# Mutating a nanobody against a Streptomyces peptidase

The target is a peptidase from an unclassified Streptomyces, possibly a single domain of it.

Target sequence: MTVKRYPVAPGVRLNVRSGPGTRYGIVKVLPEGVSVPVNCQTPGTWVTGTYGTTNIWDNIGNGEYVSDAYVKTGSDGYVTVRCA

Starting nanobody, numbered sequentially along the chain: QVQLVETGGGLVQPGGSLRLSCAASGFDIGRVLMGWARQVPGKGLEWVSYIAGRGFTGYQDSVKGRFTISRDNAKSTVYLQMNSLKPEDTAVYYCATLDGEIVSISNVDSWGQGTQVTVSS

Modelled complex:
Amino acid sequence: MTVKRYPVAPGVRLNVRSGPGTRYGIVKVLPEGVSVPVNCQTPGTWVTGTYGTTNIWDNIGNGEYVSDAYVKTGSDGYVTVRCA
Amino acid sequence: QVQLVETGGGLVQPGGSLRLSCAASGFDIGRVLMGWARQVPGKGLEWVSYIAGRGFTGYQDSVKGRFTISRDNAKSTVYLQMNSLKPEDTAVYYCATLDGEIVSISNVDSWGQGTQVTVSS
């Protein structure tokens, strides 16, 4: 089972947080023009971004979460398994 | 209340160095994205460098290899070491905190007062 990768919104440098919400600290920044693996998804803080308003957060690595509002999944909802 | 105070600007010859300091108070500098933006004469504000948790750093392409951002959490201070300065680096430099999900001038939560850096023969 291959983890699907999705593009980050064009023209942005997306902040990566240590957890699924704006209360979690920013741990790194993704360069423009990248795609990310979406390992699992979980609800968290509501964010309005390029692709709308959502509380979905995407796990892209160990301790690395981004708001789905900036990830082009082609869906308003969950596209993979919930995080454990 | 968040306060950011920049020091270290001045006049320097091309090829010279300056070290900017940003003393921060009112928050934990280790939990936010902090950085430096600059207002270049005749242009808008642009980000220069930022530092995040776990020591991650980023730089604008035009300053990579010449500028180094660092942080001392115990002193609540962020630094920008600027080497091999060029006339194009002339600007007012601002310390800033960013909050939000993208690195953008519109997501700056707090600005310092700015410090002038002038690179001229």

All structures and binding changes here are a model's predictions, not experimental observations.

## 1. A52Y

A52Y: a far worse binder, by prediction. In the starting design, our first template, CDR2's Ala52 nestles against the target's Ile26 and Val27. With tyrosine there, the model cannot settle on a binding position, which suggests that the ring needs more room than this spot offers.

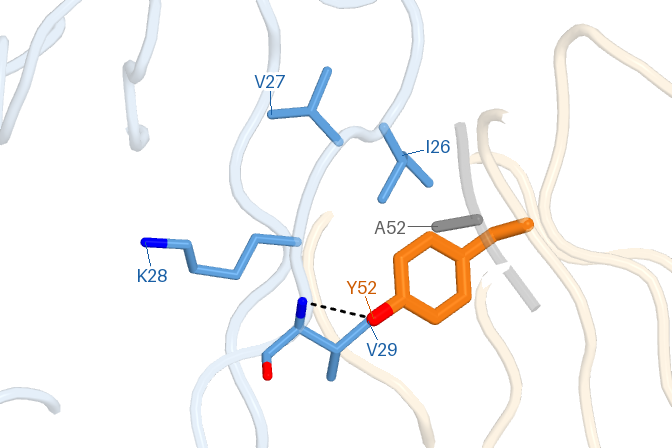
A52Y beside target residues Ile26 to Val29, with the old side chain in gray, the new one in orange and the target in blue. Here and below, any dashes link polar atoms that lie close in one sampled model; the text goes by what most predictions agree on, which may be fewer bonds.

## 2. Y50F

With Y50F, the modelled complex seems about as tightly bound. Tyr50 in CDR2 rests on the target's Val29, and phenylalanine keeps that contact while also touching the target's Arg13. The hydroxyl appears dispensable in this setting. The template keeps tyrosine.

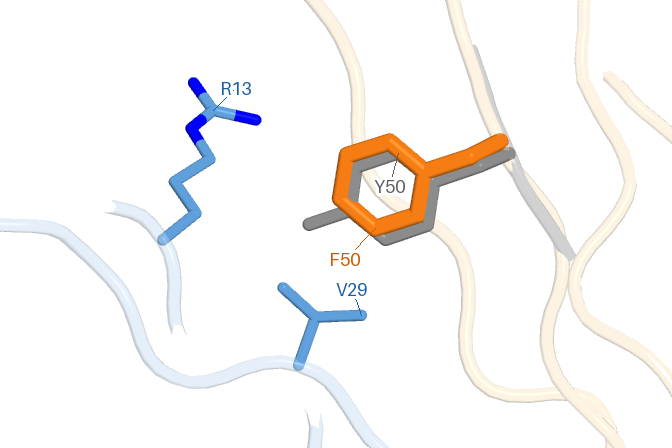
Y50F with the target's Arg13 and Val29.

## 3. L98S

Computationally, the binder carrying L98S compares favorably with the template. Either side chain at this CDR3 position only grazes the target's Ile26, so any benefit is probably indirect.

The binder's Asp99 gains a backbone hydrogen bond to the target's Arg17, and its Arg31 bonds to the backbone of the target's Thr22. Against that, Arg31 comes near the like-charged Arg17, and the binder's Ile102 loses contact with the target's Leu14. This variant becomes the template.

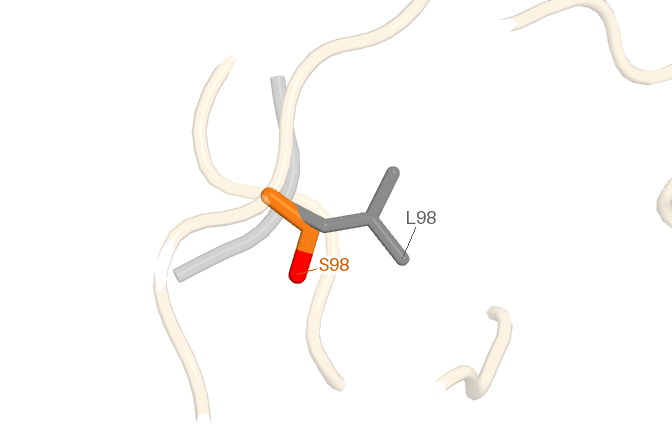
L98S, with no target residue close enough to draw.

## 4. R54Y

The R54Y variant looks like a worse binder than the template in the model. CDR2's Arg54 lies against the target's Val27 and hydrogen bonds to the backbone of its Gly63. Tyrosine keeps only the Val27 contact. The missing bond is a plausible cost, one that a regained contact between binder Ile102 and target Leu14 does not seem to offset.

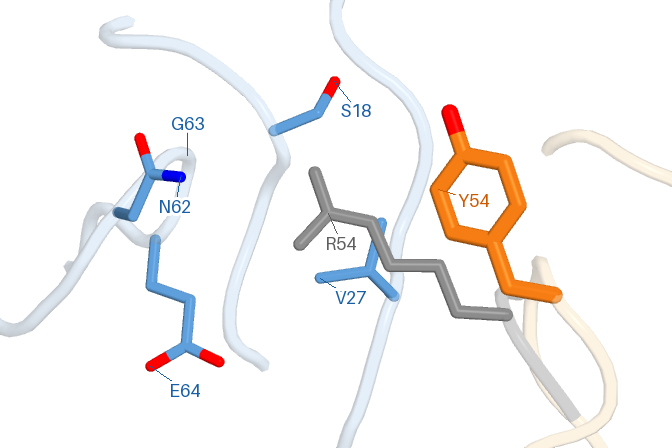
R54Y near the target's Val27, Asn62 and Gly63.

## 5. A52N, S98L and E101W

A52N, S98L and E101W together: a far worse predicted binder. No dependable complex emerges, so there are no new contacts to read. Asparagine puts a larger, polar group where Ala52 meets the target's Ile26 and Val27, while tryptophan cannot reproduce Glu101's salt bridge with the target's Arg17. Either could hurt, but this variant cannot apportion blame.

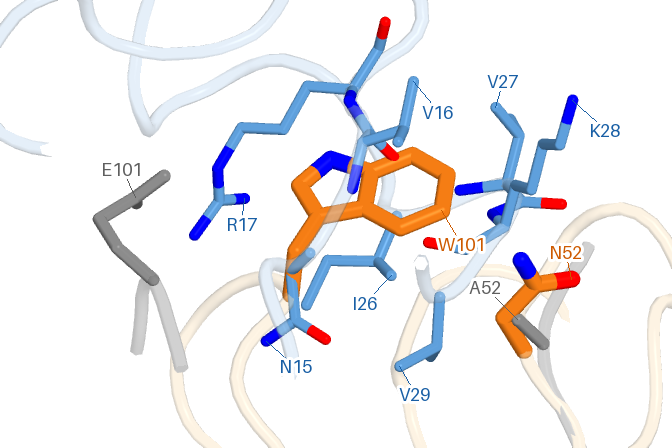
E101W and A52N laid onto the earlier design's pose, near the target's Asn15, Arg17, Ile26 and Val27.

## 6. E101Y

With E101Y, the predicted complex seems far more loosely bound. Like Glu101 in CDR3, tyrosine makes a backbone-to-backbone hydrogen bond with the target's Asn15 and touches its Val47 and Tyr70. It even reaches the target's Thr22. What disappears is the salt bridge to the target's Arg17, so the negative charge appears to matter much more than added surface.

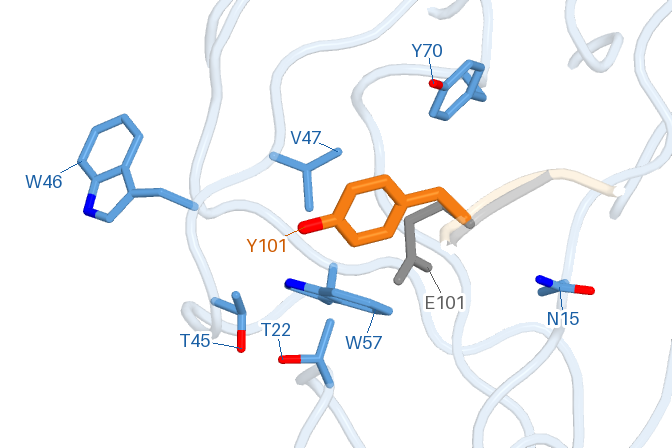
E101Y among the target's Asn15, Thr22, Val47 and Tyr70.

## 7. A52I, F56I and G100Y

Computationally, the binder carrying A52I, F56I and G100Y compares very unfavorably with the template. Its placement on the target is uncertain. The mutations enlarge Ala52, remove the Phe56 ring that covers the target's Lys28 and Val29, and add bulk at Gly100, whose backbone bonds to the target's Asn15 and Arg17. Crowding is possible, though no single cause is isolated.

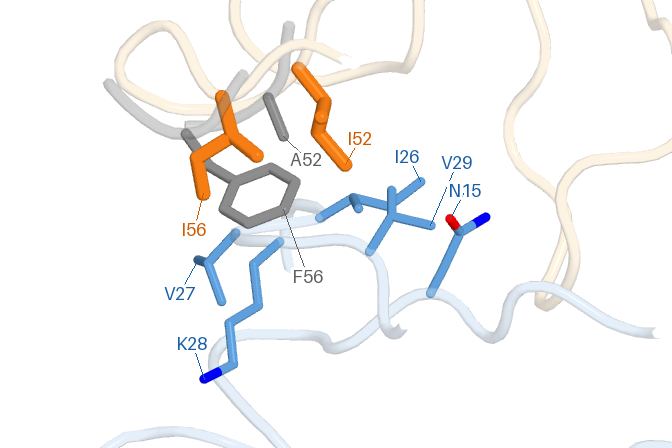
A52I and F56I with the target's Asn15 and Ile26 to Val29.

## 8. R54I, F56E and D99Y

The R54I, F56E and D99Y variant looks like a far worse binder than the template, by prediction. The model finds no reliable way to seat it. Isoleucine cannot make Arg54's side-chain hydrogen bond, glutamate puts a charge near the target's nonpolar Val29, and tyrosine removes the charge that pairs Asp99 with the target's Arg17. Any of these could contribute.

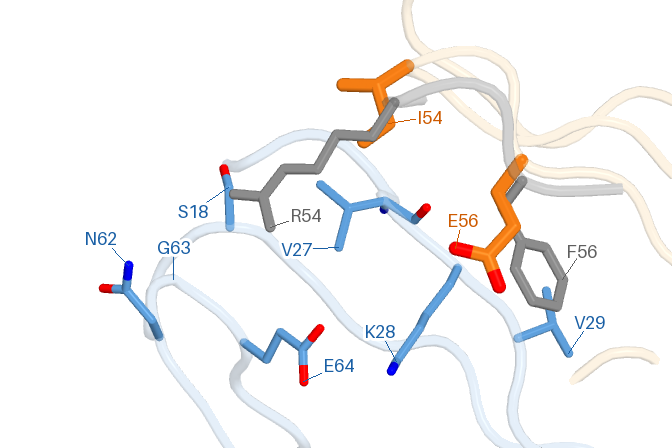
R54I and F56E near the target's Val27, Lys28, Val29 and Gly63.

## 9. G58N

G58N: a better binder, according to the model. Neither glycine nor asparagine at this CDR2 position keeps steady contact with the target. Elsewhere, binder Arg31 now touches target Gly25, while binder Leu33 leaves target Ile26. These shifts do not clearly explain the gain. Asn58 joins the template.

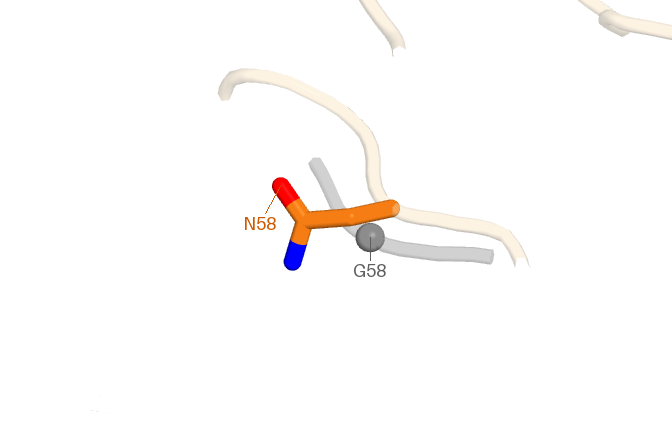
G58N, with no target residue within drawing range.

## 10. S104R

With S104R, the computed complex seems about as tightly bound. This CDR3 position has no lasting contact with the target as serine or arginine, which may be why it tolerates a long, charged side chain. Ser104 stays.

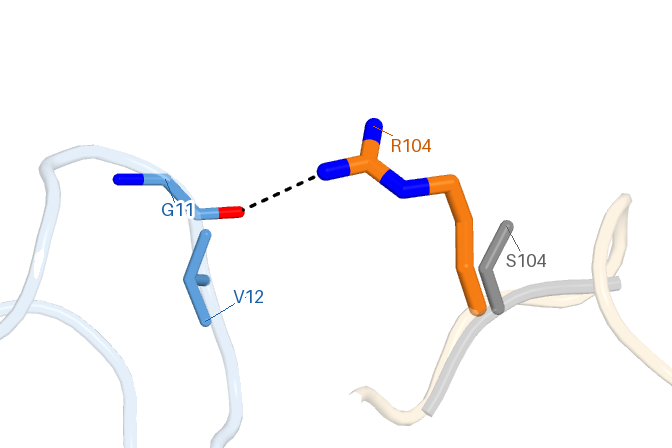
S104R with the target's Gly11 and Val12.

## 11. Y50W, A52Y and V103I

Computationally, the binder carrying Y50W, A52Y and V103I compares very poorly with the template. No trustworthy binding arrangement is found. Each mutation adds bulk, including at Val103, which sits against the target's Arg13 and Val29. Since A52Y alone had a similar effect, we learn little about the other two.

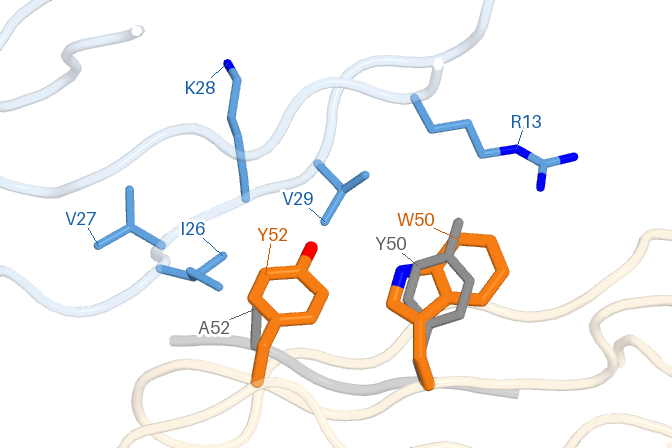
A52Y and Y50W beside the target's Arg13 and Ile26 to Val29.

## 12. G30S, S98L and I102L

The G30S, S98L and I102L variant looks like a better binder than the template in the model. In CDR3, Leu102 keeps isoleucine's contacts with the target's Val12 and Tyr70 and adds its Leu14. Ser30 in CDR1 makes no steady contact, and the restored Leu98 only brushes the target's Asn15 and Ile26.

Binder Leu33 returns to target Ile26, while binder Arg31 loses its bond to target Thr22 and binder Glu101 leaves target Val47. Leucine's differently placed branch may suit the nonpolar patch around position 102, but the credit belongs to the set. All three mutations carry forward.

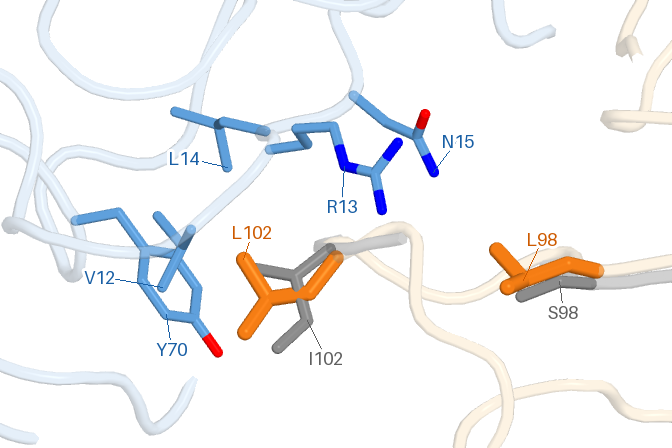
I102L and S98L with the target's Val12, Leu14, Asn15 and Tyr70.

## 13. G100L

G100L: a worse predicted binder. The backbone of Gly100 hydrogen bonds to the target's Asn15 and Arg17, whereas leucine keeps only the Asn15 bond. Binder Leu33 also slips off target Ile26. Having no side chain probably lets glycine bring CDR3 close to Arg17.

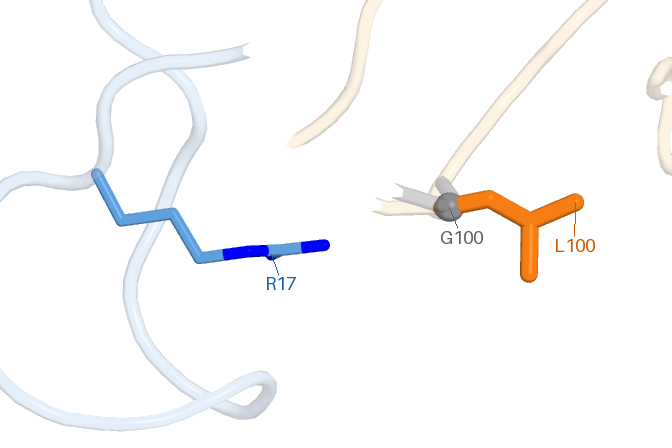
G100L next to the target's Arg17.

## 14. L33Q

With L33Q, the modelled complex seems far more loosely bound. Leu33 in CDR1 leans on the target's Ile26, and with glutamine the model is no longer sure where the binder sits. A polar amide is probably a poor match for this greasy surface.

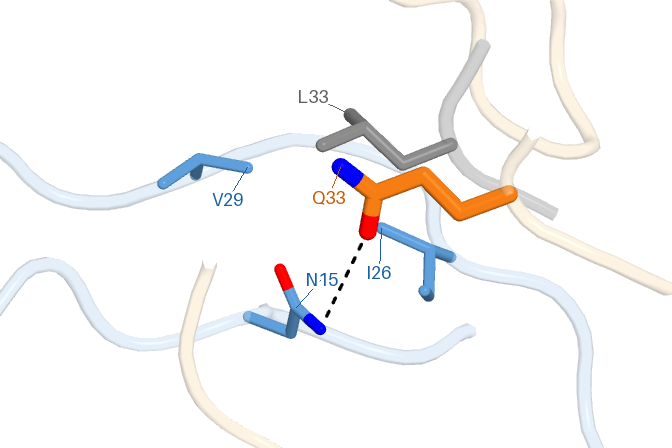
L33Q near the target's Asn15, Ile26 and Val29.

## 15. Y50Q, G100V and L102Q

Computationally, the binder carrying Y50Q, G100V and L102Q compares very unfavorably with the template. It yields no convincing complex. In the template, Tyr50 hydrogen bonds to the target's Arg13 and covers its Val29, while Leu102 meets the target's Val12, Leu14 and Tyr70. Glutamines may suit these largely nonpolar sites poorly, and valine may crowd position 100, but the effects cannot be separated.

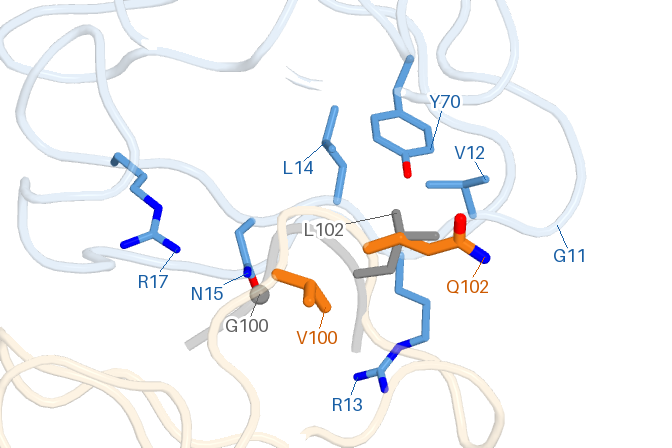
L102Q and G100V with the target's Val12, Leu14, Asn15, Arg17 and Tyr70.

## 16. R54K, D99E and G100Y

The R54K, D99E and G100Y variant looks like a far worse binder than the template, by prediction. Lys54 still touches the target's Val27, but bonds to the backbone of Asn62 instead of Gly63. Glu99 keeps its backbone bond to the target's Arg17 yet loses the salt bridge. Tyr100, like Leu100 earlier, loses the backbone bond to that arginine. A weaker hold on Arg17 is a likely contributor, even though every charge is preserved.

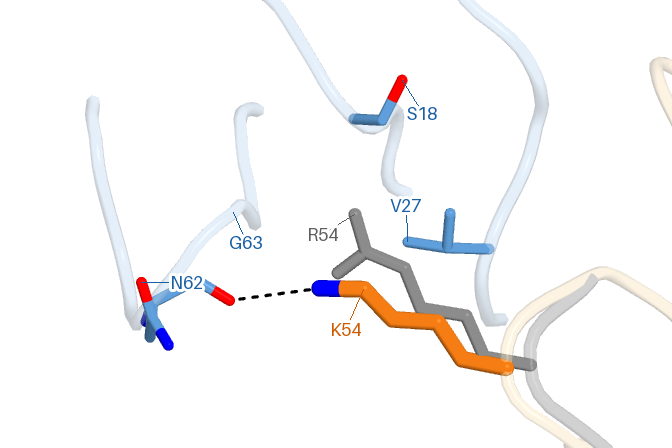
R54K with the target's Ser18, Val27, Asn62 and Gly63.

## 17. R54F, D99F and L102V

R54F, D99F and L102V together: a far worse binder in the model. Phe54 spreads over the target's Ser18, Gly25, Ile26 and Val27 but makes no bond to Gly63. Phe99 only skims the target's Arg17, and the shorter Val102 misses the target's Leu14.

Binder Glu101 gains contact with target Arg17 and Val47, while the binder's Arg31, Leu33 and Ala52 each lose an interaction with target Ile26 or Val27. The added aromatic surface does not seem to repay the combined losses.

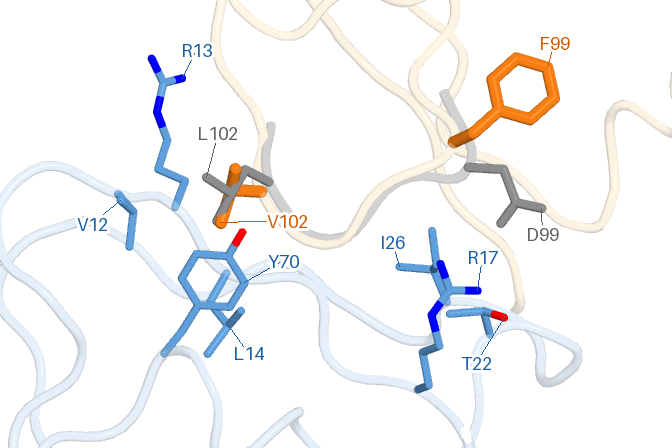
L102V and D99F near the target's Val12, Leu14, Arg17 and Tyr70.

## What this target wants

The best design is variant 12, which differs from the start by G30S, G58N and I102L. It is predicted to bind far better than the starting nanobody, with a confidently modelled interface.

Final sequence: QVQLVETGGGLVQPGGSLRLSCAASGFDISRVLMGWARQVPGKGLEWVSYIAGRGFTNYQDSVKGRFTISRDNAKSTVYLQMNSLKPEDTAVYYCATLDGELVSISNVDSWGQGTQVTVSS

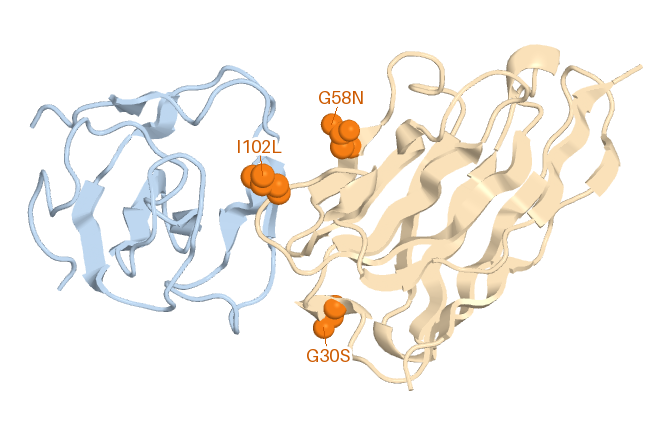
The final complex, with the target in pale blue, the binder in pale orange and side chains that differ from the start as orange spheres.

In CDR3, the predictions favor acidic side chains facing the target's Arg17: Glu101 most clearly, and Asp99 on the evidence of combined mutations. They favor glycine between them and a nonpolar residue at 102, leucine in the best design, against the target's Val12, Leu14 and Tyr70. The binder's Glu101 and Val103 also pair their backbones with the target's Asn15 and Arg13.

Along the target's Ile26 to Val29, the predictions favor a small residue at binder position 52, nonpolar Leu33, and an aromatic ring at 50, where tyrosine and phenylalanine perform alike. Phe56 covers this stretch too, though it is never tested alone. The binder's Arg31 and Gly53 bond to the backbone of Ile26, and its Arg54 reaches that of the target's Gly63.

The predictions argue against bulk at binder positions 52 and 100, a polar amide at 33, and trading the salt bridges or Arg54's hydrogen bond for aromatic surface. Positions with little direct contact, such as 58 and 98, remain worth exploring, though their computed effects may depend on the rest of the sequence.